User: The target is an RNA polymerase ECF-type sigma factor from bacteria.
Target sequence: MMVNKKEQFIRTIDEHKKIIYKIVNSYCQNKEDRKDLEQEIIIQLWNSFDNYNSDYKYSTWMYRIALNVAISFYRKEKNGLLKMTFIMKNLFLK
Starting antibody Fv, heavy chain then light chain: VH: EVQLQQSGPELVKPGASVKMSCKASGYTSTIYAMHWNKQSHGKSLEWIGYIVVSYGTTGYNHKFKGKATLTVDKSSSTAYMDVRTLTSEDSAVYYCGRTRSGIIAYWGQGTTLTVSS VL: DVLMTQTPLSLPVSLGDQASISCRSSQTYSTLPLVHSLEWYLQKPGQSPKLLIYKVSNRASGVPDRFSGSGSGTDFTLKISRVEAEDLGVYYCFQFFLTTFTFGGGTKLEIK

Co-folded model of the target and the binder:
């Protein structure tokens, strides 16, 4: 019986989901933000699923996308933290 | 506490476009999605689409593709929705909704759009 | 496209009654939380929607314990054990599946 695209995607995610959890846990400390980051990763994986190159394993494809999303989040958080630290220093320079 | 403040009511002519806004305050996270929803008078809620604020990633209900365009200005924590080629069927209250843990947890007060000839 | 069907469309009750609202999805609910969630919202007259239940059965902060959600597969239920006047309004189920979000048609809870 032919498996539709949505069912194939869900199976692929379920089989390799630990990749997503490991990456998200490494780059995001806040539990609620982890869930929003996971949602973004799923969105990007789904949006690129038609373009998956079968010369690569699903695990490699998922790892690269999840890592790119998580690193981008980490940089944004790090930049926000640096901006906050600068504001605090300016408050205390008087 | 997260608050969403939407732009005021709009009265516009058919064929025009409108750009409405939703400003988030009390926000410290760099990851969330802003959703937009339509409710015509006396009708059910309809999901329009989302934008993931820090990434610009969008998703649309097929019904609203080409009709609504979602954008964001991260520096002001403001999401925008453009609705083009307005007809009387676009008259509705439009709600923004912000996610927490991937769930729409916070709602704006709504923007009333009236399209009249 | 996922279709969400709510029944009944209108549910007249007396205060203190138990109320039960059904939501049926054309998409079988995945046990994988990464790709699926189902919520319940209440919209009181003249107000924005407010979150009641998230991920099928979890009450949102400040929601009284007389509200409970349950379900699996294609069938989901919101129950109110003792209806109060403040519970009146329109109830919506809302489903996330992959990248798509869908509201049910709503159920108006009103006084008999």
């Amino acid at each position: 019986m032919m498996v539709n695209k949505k069912e194939q995607f869900i199976r692929t995610i379920d089989e390799h989901k630990k990749i997503i959890y490991k990456i998200v846990n490494s780059y995001c400390q806040n539990k609620e933000d982890r869930k929003d980051l996971e949602q973004e990763i799923i969105i990007q994986l789904w949006n690129s699923f038609d373009n998956y190159n079968s010369d690569y394993k699903y695990s490699t494809w998922m790892y690269r996308i999840a890592l790119n999303v998580a690193i981008s989040f980490y940089r944004k958080e790090k930049n926000g933290l640096l901006k906050m630290t600068f504001i605090m220093k300016n408050l205390f320079l008087k | 506490e997260v608050q969403l403040q939407q732009s005021g009511p709009e009265l516009v002519k058919p064929g025009a476009s409108v750009k409405m806004s939703c400003k988030a305050s009390g926000y410290t996270s760099t990851i969330y999605a802003m959703h937009w929803n339509k409710q015509s008078h006396g009708k059910s809620l309809e999901w329009i689409g989302y934008i993931v604020v820090s990434y610009g990633t969008t998703g649309y209900n097929h019904k609203f593709k080409g009709k609504a365009t979602l954008t964001v200005d991260k520096s002001s924590s403001t999401a925008y929705m453009d609705v083009r080629t307005l007809t009387s069927e676009d008259s509705a209250v439009y709600y923004c909704g912000r996610t927490r843990s991937g769930i729409i947890a916070y709602w704006g007060q709504g923007t009333t759009l009236t399209v009249s000839s | 496209d996922v279709l969400m069907t709510q029944t009944p469309l209108s549910l007249p009750v007396s205060l203190g009654d138990q109320a039960s609202i059904s939501c049926r999805s054309s998409q079988t609910y995945s046990t994988l939380p990464l790709v699926h969630s189902l919520e319940w919202y209440l919209q009181k007259p003249g107000q924005s929607p407010k979150l009641l239940i998230y991920k099928v059965s979890n009450r949102a902060s400040g929601v009284p314990d007389r509200f409970s959600g349950s379900g699996s597969g294609t069938d989901f239920t919101l129950k109110i054990s003792r209806v109060e006047a403040e519970d009146l309004g329109v109830y919506y189920c809302f489903q996330f599946f992959l990248t798509t979000f869908t509201f049910g048609g709503g159920t108006k809870l009103e006084i008999k």
Every structure and every binding result discussed here is computed, and none has been measured. Residues are numbered straight along each chain. The first design is heavy I31->F/light L98->M. Where does it stand relative to the template in predicted binding?

Reply: Behind it, by prediction, so the template stays. Heavy I31, in the first heavy loop, packs on target D33, D36, L37 and F73. F31 keeps most of that and trades D33 for E40. Light L98, in the third light loop, packs on target K6, F9 and W46, and M98 touches the same three. The contacts hardly change, so they don't explain the loss, and the pair can't say which swap is responsible.

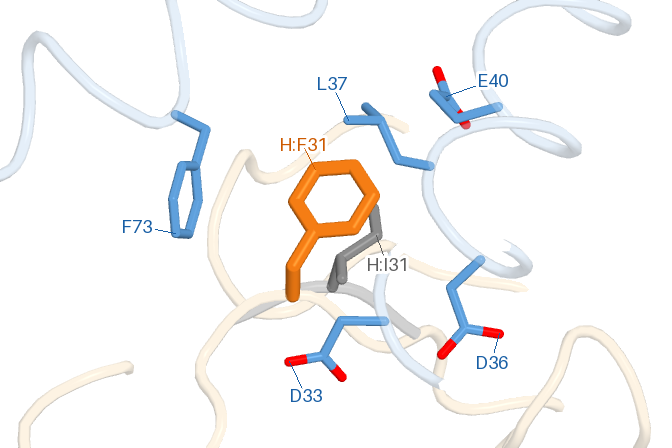
Heavy I31->F, with the old side chain in gray, the new one in orange and target D33, D36, L37, E40 and F73 in blue. Dashes in these pictures mark polar contacts in a single prediction; only those that persist from model to model count as bonds in the text.

User: Next is heavy Y55->R/light L34->W. Is predicted binding preserved, improved or reduced?

Reply: Preserved, or close to it, in the prediction. With no gain, the template carries on unchanged. Heavy Y55, in the second heavy loop, packs on target E40, V69 and S72, and its side chain H-bonds to the backbone of V69 and F73. R55 gives that up for packing on E40 and Q44 and an H-bond to N68. In the first light loop, L34 packs on target Y21, E38 and I42. The larger W34 also reaches I13, K17 and I20, and H-bonds to E38. Perhaps the light-chain gains offset the heavy-chain losses, but the pair leaves that open.

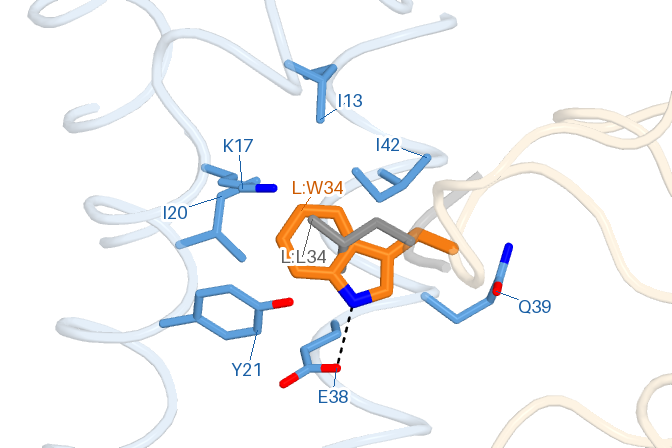
Light L34->W, shown with target I13, K17, I20, Y21, E38, Q39 and I42.

User: Back to heavy position 31, now with I31->H alone. Should this swap be avoided?

Reply: Yes, going by the prediction: binding drops, and the template is kept. H31 loses the packing of I31 on target D33, D36 and L37. It packs on E40 and F73 instead, with side-chain H-bonds to E40 and to the backbone of F73. Nearby, heavy S29 loses its H-bond to D33, heavy T30 its H-bond to E77 and heavy T99 its H-bond to D36. A likely reason is that a polar ring replaces a compact greasy side chain, and its new H-bonds don't make up for what is lost.

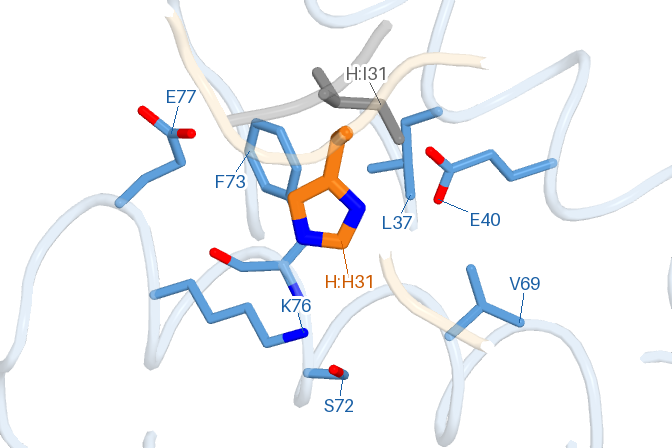
Heavy I31->H, shown with target L37, E40, V69, S72, F73, K76 and E77.

User: Now light L98->R by itself. What is the predicted consequence for binding?

Reply: Decline, and a large one, so the template doesn't change. L98 rests on target K6, F9 and W46. For R98 the model can't settle on a reliable position, so there are no new contacts to read. The probable problem is charge: arginine is positive, like K6, and it replaces a greasy side chain that sits against two aromatic residues.

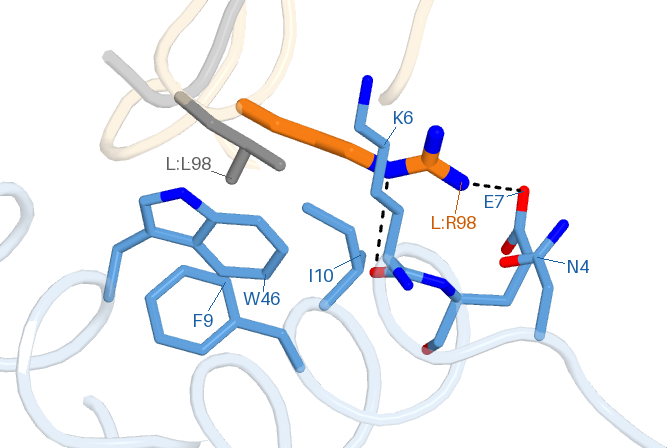
Light L98->R, shown with target N4, K6, E7, F9, I10 and W46.

User: The next design is heavy Y50->V/light L98->F. Can it out-bind the template?

Reply: No, it is predicted to fall far short, and the template remains. Heavy Y50, in the second heavy loop, packs on target I43, while the smaller V50 only grazes it. Light F98 keeps K6, F9 and W46 and adds I10. Elsewhere, heavy S101 loses its packing on K35 and light F97 its packing on K6. The shorter reach of valine may be part of the cause, but the two swaps came together and neither can be singled out.

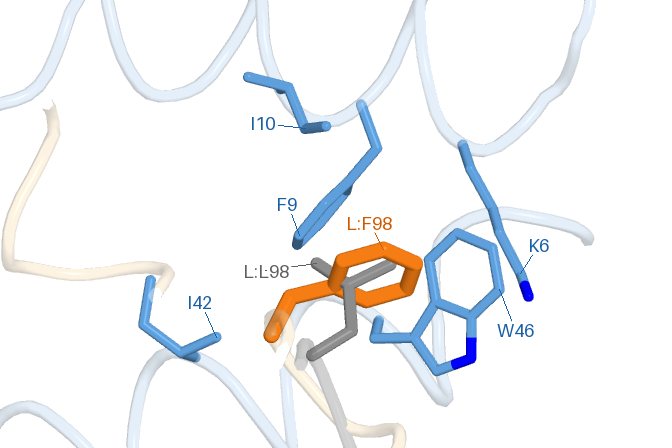
Light L98->F, shown with target K6, F9, I10, I42 and W46.

User: Heavy I31->K/light T99->M comes next. How does it compare with the template in predicted binding?

Reply: It ranks behind, according to the model, and the template is retained. K31 leaves target D33, D36 and L37, keeping F73 and picking up E77. The H-bonds from heavy S29 to D33 and from heavy T30 to E77 are gone too. Light M99, in the third light loop, still packs on I43 and W46, just as T99 does. The visible losses are all on the heavy chain, which hints that lysine is the weaker half, though the pair doesn't prove it.

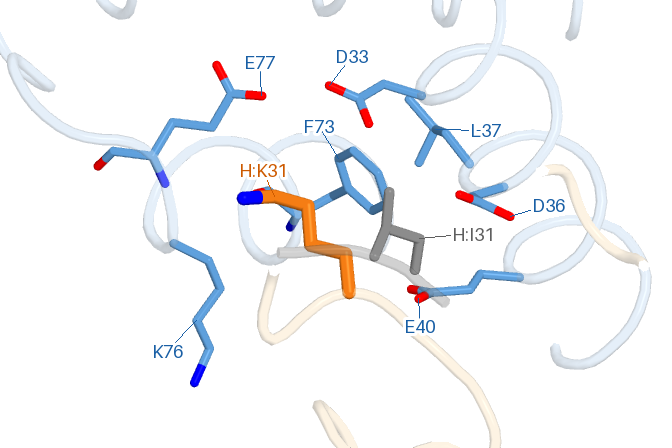
Heavy I31->K, shown with target D33, D36, L37, E40, F73, K76 and E77.

User: Heavy G102->A is a single swap in the third heavy loop. Is predicted binding preserved, improved or reduced?

Reply: Improved, by prediction, and A102 becomes part of the template. G102 has no side chain and meets the target through backbone H-bonds to D36 and Q39. A102 keeps the one to D36, loses the one to Q39, and packs on K35 and Q39. The small methyl group probably adds useful contact without crowding the site.

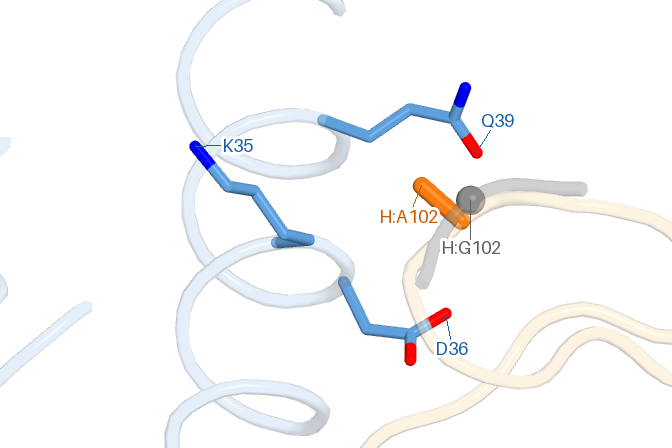
Heavy G102->A, shown with target K35, D36 and Q39.

User: On that new template, consider heavy T57->N/light L34->M. Should it be avoided?

Reply: No, the predicted binding gets better, and both swaps are carried forward. Heavy N57, in the second heavy loop, makes the same H-bond to target E40 that T57 made. Light M34 packs on I20, Y21 and I42, where L34 packed on I13, Y21, E38 and I42. Heavy Y50 also gains an H-bond to E40 and packing on it, and heavy I31 gains Y74. These extra contacts may help, but this design alone can't show which swap matters.

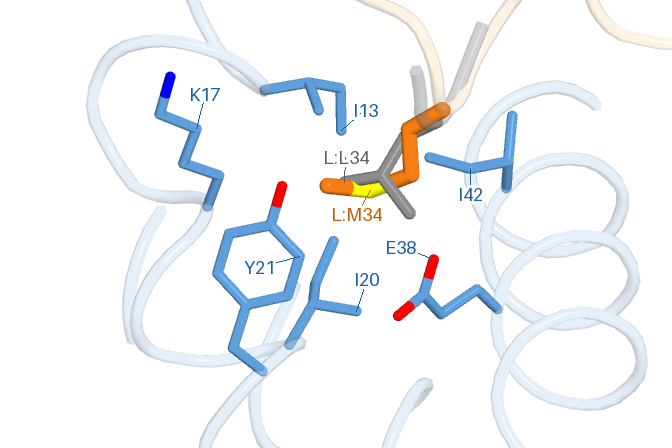
Light L34->M, shown with target I13, K17, I20, Y21, E38 and I42.

User: What does heavy I31->R/heavy T99->N do to predicted binding?

Reply: Decline, and again a large one, so the template is unchanged. I31 now packs on target D33, F73 and Y74, and R31 keeps only F73. In the third heavy loop, T99 H-bonds to D36, while N99 just skims D36 and Q39. Heavy Y50 also loses its packing on E40. Both positions give up contact, so the blame can't be divided between them.

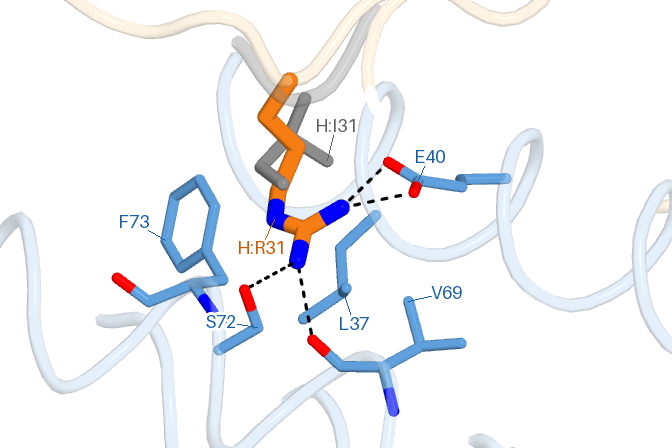
Heavy I31->R, with the old binder laid onto the new pose and target L37, E40, V69, S72 and F73 drawn.

User: Light M34->L puts the original leucine back. Can it out-bind the template?

Reply: No, the prediction is roughly a tie, and M34 stays in the template. L34 packs on target Y21, E38 and I42, so it swaps I20 for E38, and light Q27 gains an H-bond to K6. Both side chains are greasy and similar in size, which probably explains the tie. It also suggests that M34 wasn't the main source of the gain when it arrived alongside heavy N57.

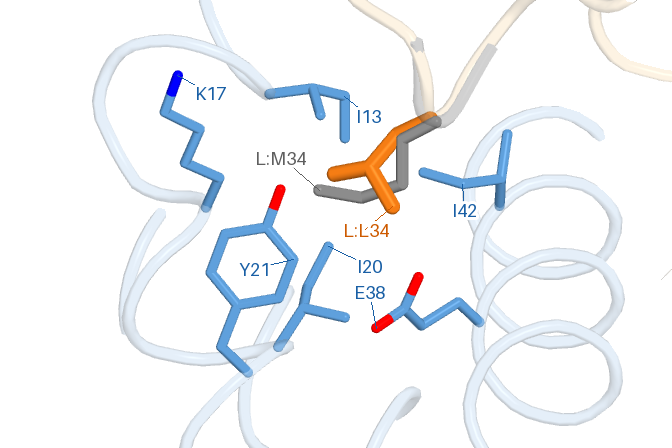
Light M34->L, shown with target I13, K17, I20, Y21, E38 and I42.

User: Take heavy N57->L/light L98->H. Where does it stand relative to the template?

Reply: Far behind, in the prediction, so nothing is carried over. N57 H-bonds to target E40, and L98 packs on K6, F9 and W46. The model places neither L57 nor H98 with any confidence, so the contacts can't explain the drop. Nor can the two swaps be told apart here.

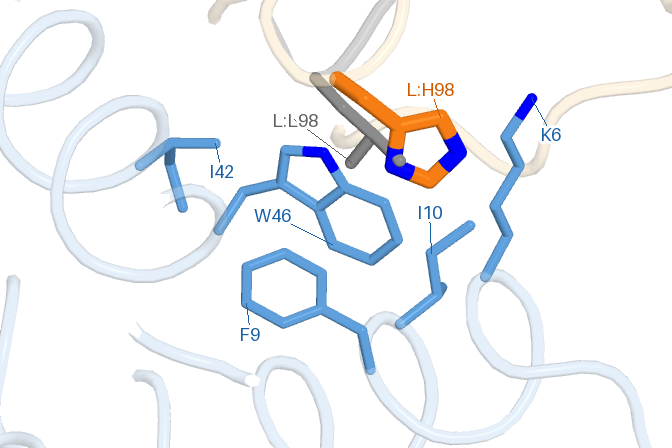
Light L98->H, with the variant laid onto the earlier design's pose and target K6, F9, I10, I42 and W46 drawn.

User: Heavy Y27->R/heavy N57->P is next. Is predicted binding preserved, improved or reduced?

Reply: Reduced, by the model's ranking, and the template holds. Heavy Y27, in the first heavy loop, has only a marginal touch on target D33, and R27 has no lasting contact at all. P57 brushes E40 and Q44 without the H-bond that N57 makes to E40. Proline's side chain can't form that bond, which may contribute, but the result belongs to the pair.

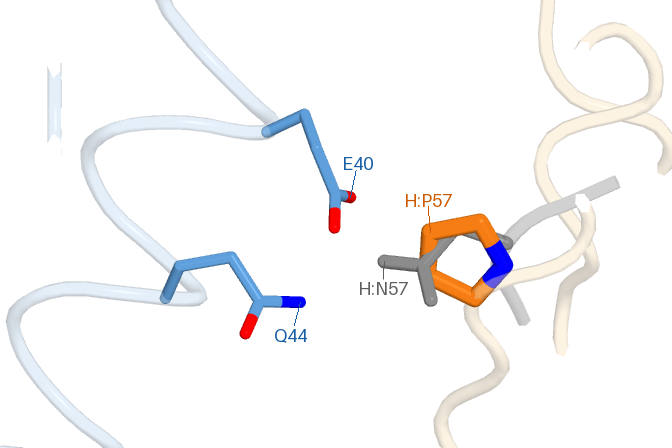
Heavy N57->P, shown with target E40 and Q44.

User: What about two swaps in the third heavy loop, heavy T99->R/heavy S101->E? Should they be avoided?

Reply: Yes, as a pair: predicted binding falls sharply, and the template stays put. T99 H-bonds to target D36, but R99 makes only glancing contact with D36 and Q39. S101 packs on E32 and K35, with a backbone H-bond to D36. E101 still packs on both but loses that bond, and it brings a negative charge close to the negative E32. That repulsion is a plausible part of the problem, alongside the lost T99 contact.

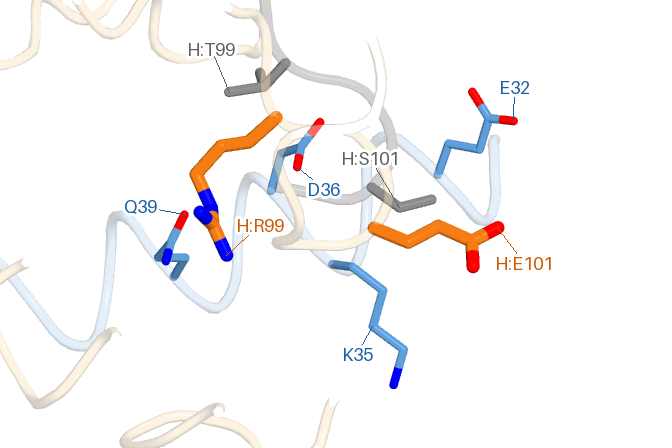
Heavy T99->R and S101->E, shown with target E32, K35, D36 and Q39.

User: Now heavy S101->Q alone, which is polar but uncharged. Describe the predicted consequence.

Reply: None, or nearly none, so S101 remains in the template. Q101 still packs on target E32 and K35, keeps its backbone H-bond to D36 and adds an H-bond to E32. Against that, heavy R100 loses its packing on E32 and heavy A102 its packing on D36. The gain and the losses probably cancel.

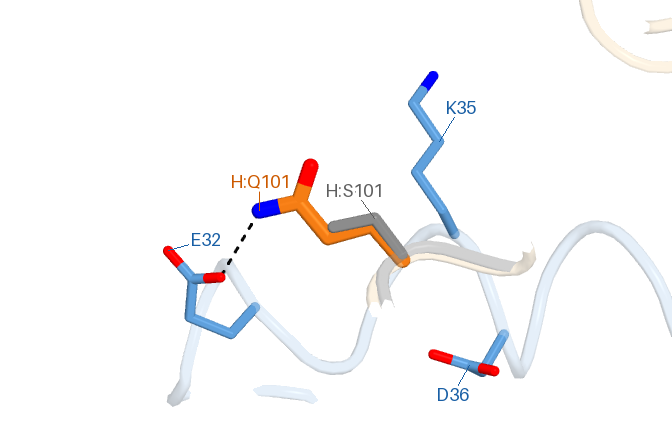
Heavy S101->Q, shown with target E32, K35 and D36.

User: Heavy Y55->R returns, this time without a light-chain partner. Can it out-bind the template?

Reply: No, it is predicted to do worse, and Y55 is kept. In this template Y55 H-bonds to target E40 and packs on S72 and F73. R55 forms a salt bridge with E40 and packs on E40 and V69, but it leaves S72 and F73. Heavy Y50 also loses its H-bond to E40 and its packing there. The new salt bridge seems not to repay those losses.

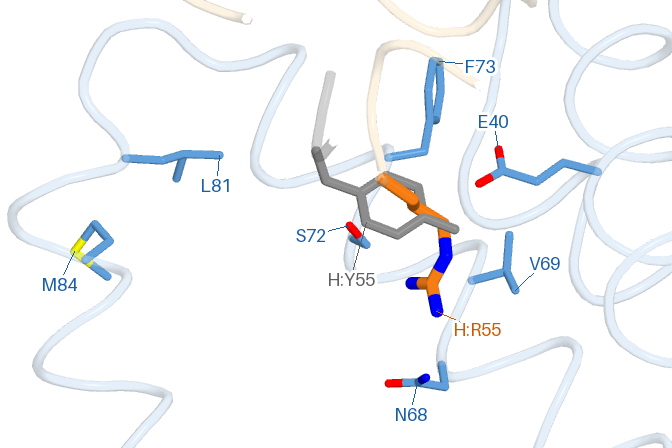
Heavy Y55->R, shown with target E40, N68, V69, S72, F73, L81 and M84.

User: The next design is heavy Y50->G/heavy S101->E. How does it rank against the template?

Reply: Far behind, by prediction, and the template is untouched. Y50 H-bonds to target E40 and packs on E40 and I43. G50 has no side chain to do any of this and keeps no steady contact. E101 holds its packing and its backbone H-bond to D36, but again sits close to the like-charged E32. Either change could plausibly hurt, and the design doesn't separate them.

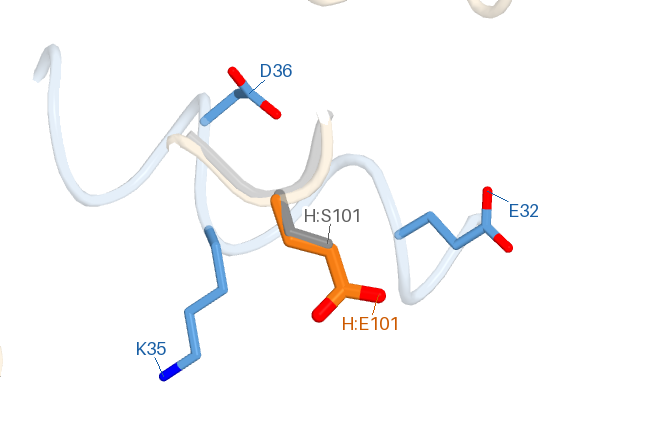
Heavy S101->E, shown with target E32, K35 and D36.

User: Heavy Y55->N/light T99->S follows. Is predicted binding preserved, improved or reduced?

Reply: Improved, in the prediction, and both swaps join the template. N55 gives up the H-bond to target E40, gains one to S72, and still packs on S72 and F73. Light S99 still packs on I43 and now H-bonds to W46 instead of packing on it. A small polar side chain at 55 seems to suit S72, but the gain belongs to the pair.

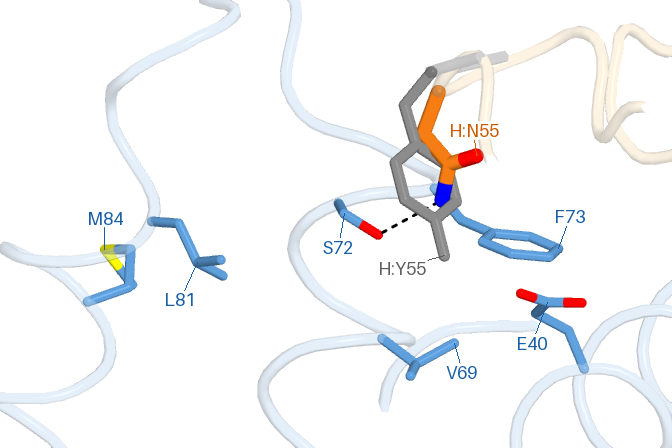
Heavy Y55->N, shown with target E40, V69, S72, F73, L81 and M84.

User: Consider heavy N57->M on this template. Should it be avoided?

Reply: Not necessarily: the prediction is about level, though with no gain N57 stays. M57 packs on target E40 where N57 H-bonds to it. Packing apparently makes up for the lost bond, so that H-bond doesn't look essential.

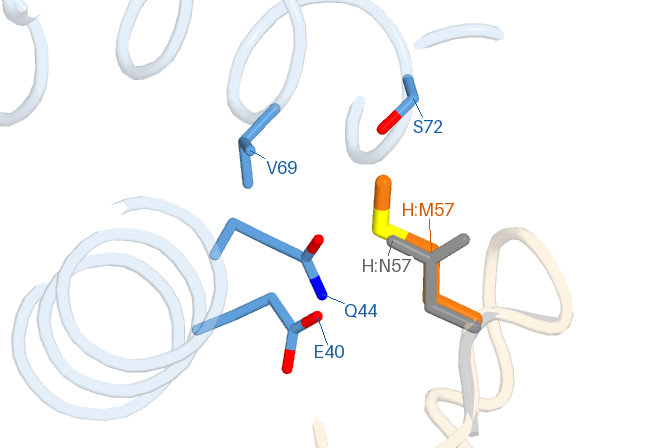
Heavy N57->M, shown with target E40, Q44, V69 and S72.

User: Which design finishes as the best, and how does it compare with the start?

Reply: The template from heavy Y55->N/light T99->S, which is predicted to bind far better than the start. It carries heavy Y55->N, T57->N and G102->A, with light L34->M and T99->S.
Final design, heavy chain then light chain: VH: EVQLQQSGPELVKPGASVKMSCKASGYTSTIYAMHWNKQSHGKSLEWIGYIVVSNGNTGYNHKFKGKATLTVDKSSSTAYMDVRTLTSEDSAVYYCGRTRSAIIAYWGQGTTLTVSS VL: DVLMTQTPLSLPVSLGDQASISCRSSQTYSTLPMVHSLEWYLQKPGQSPKLLIYKVSNRASGVPDRFSGSGSGTDFTLKISRVEAEDLGVYYCFQFFLSTFTFGGGTKLEIK

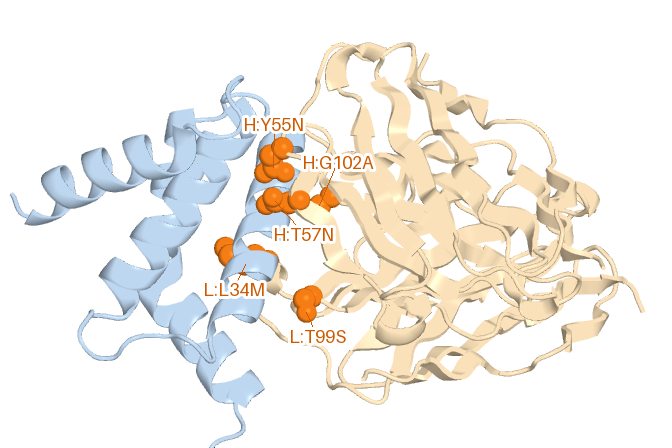
The whole final complex, with the target in pale blue, the binder in pale orange and the side chains that differ from the start as orange spheres.

User: So what does this target want from a binder?

Reply: The predictions favor a greasy light-chain patch beside a heavy chain that answers the target's acidic residues.

On the light chain, keep L98 against target K6, F9 and W46. Arginine there is predicted to be very costly on its own, and the designs with M, F or H also fell, though each had a partner swap. Position 34 wants a greasy side chain facing Y21 and I42, and leucine and methionine serve about equally. At 99, serine is acceptable beside I43 and W46, but its own share of the gain is unknown.

On the heavy chain, keep I31. Histidine alone lowers predicted binding, and F, K and R all appear in losing pairs. Keep Y50 for E40 and I43, since both designs that shrink it do far worse, again with partners. T99 is best left to H-bond with D36. R100 forms a salt bridge with E32 and was never varied, so its importance is only inferred. At 101, serine or glutamine is fine, but avoid glutamate near E32. At 102, alanine is favored over glycine, the clearest single gain.

Position 55 favors contact with S72 and F73. Asparagine keeps it, while arginine alone loses it and ranks worse. Position 57 is more tolerant: asparagine and methionine tie, while the designs with leucine or proline fell alongside other swaps.

The broad caution is that a new H-bond or salt bridge isn't enough by itself. H31 and R55 both gain one, and both are predicted to bind worse.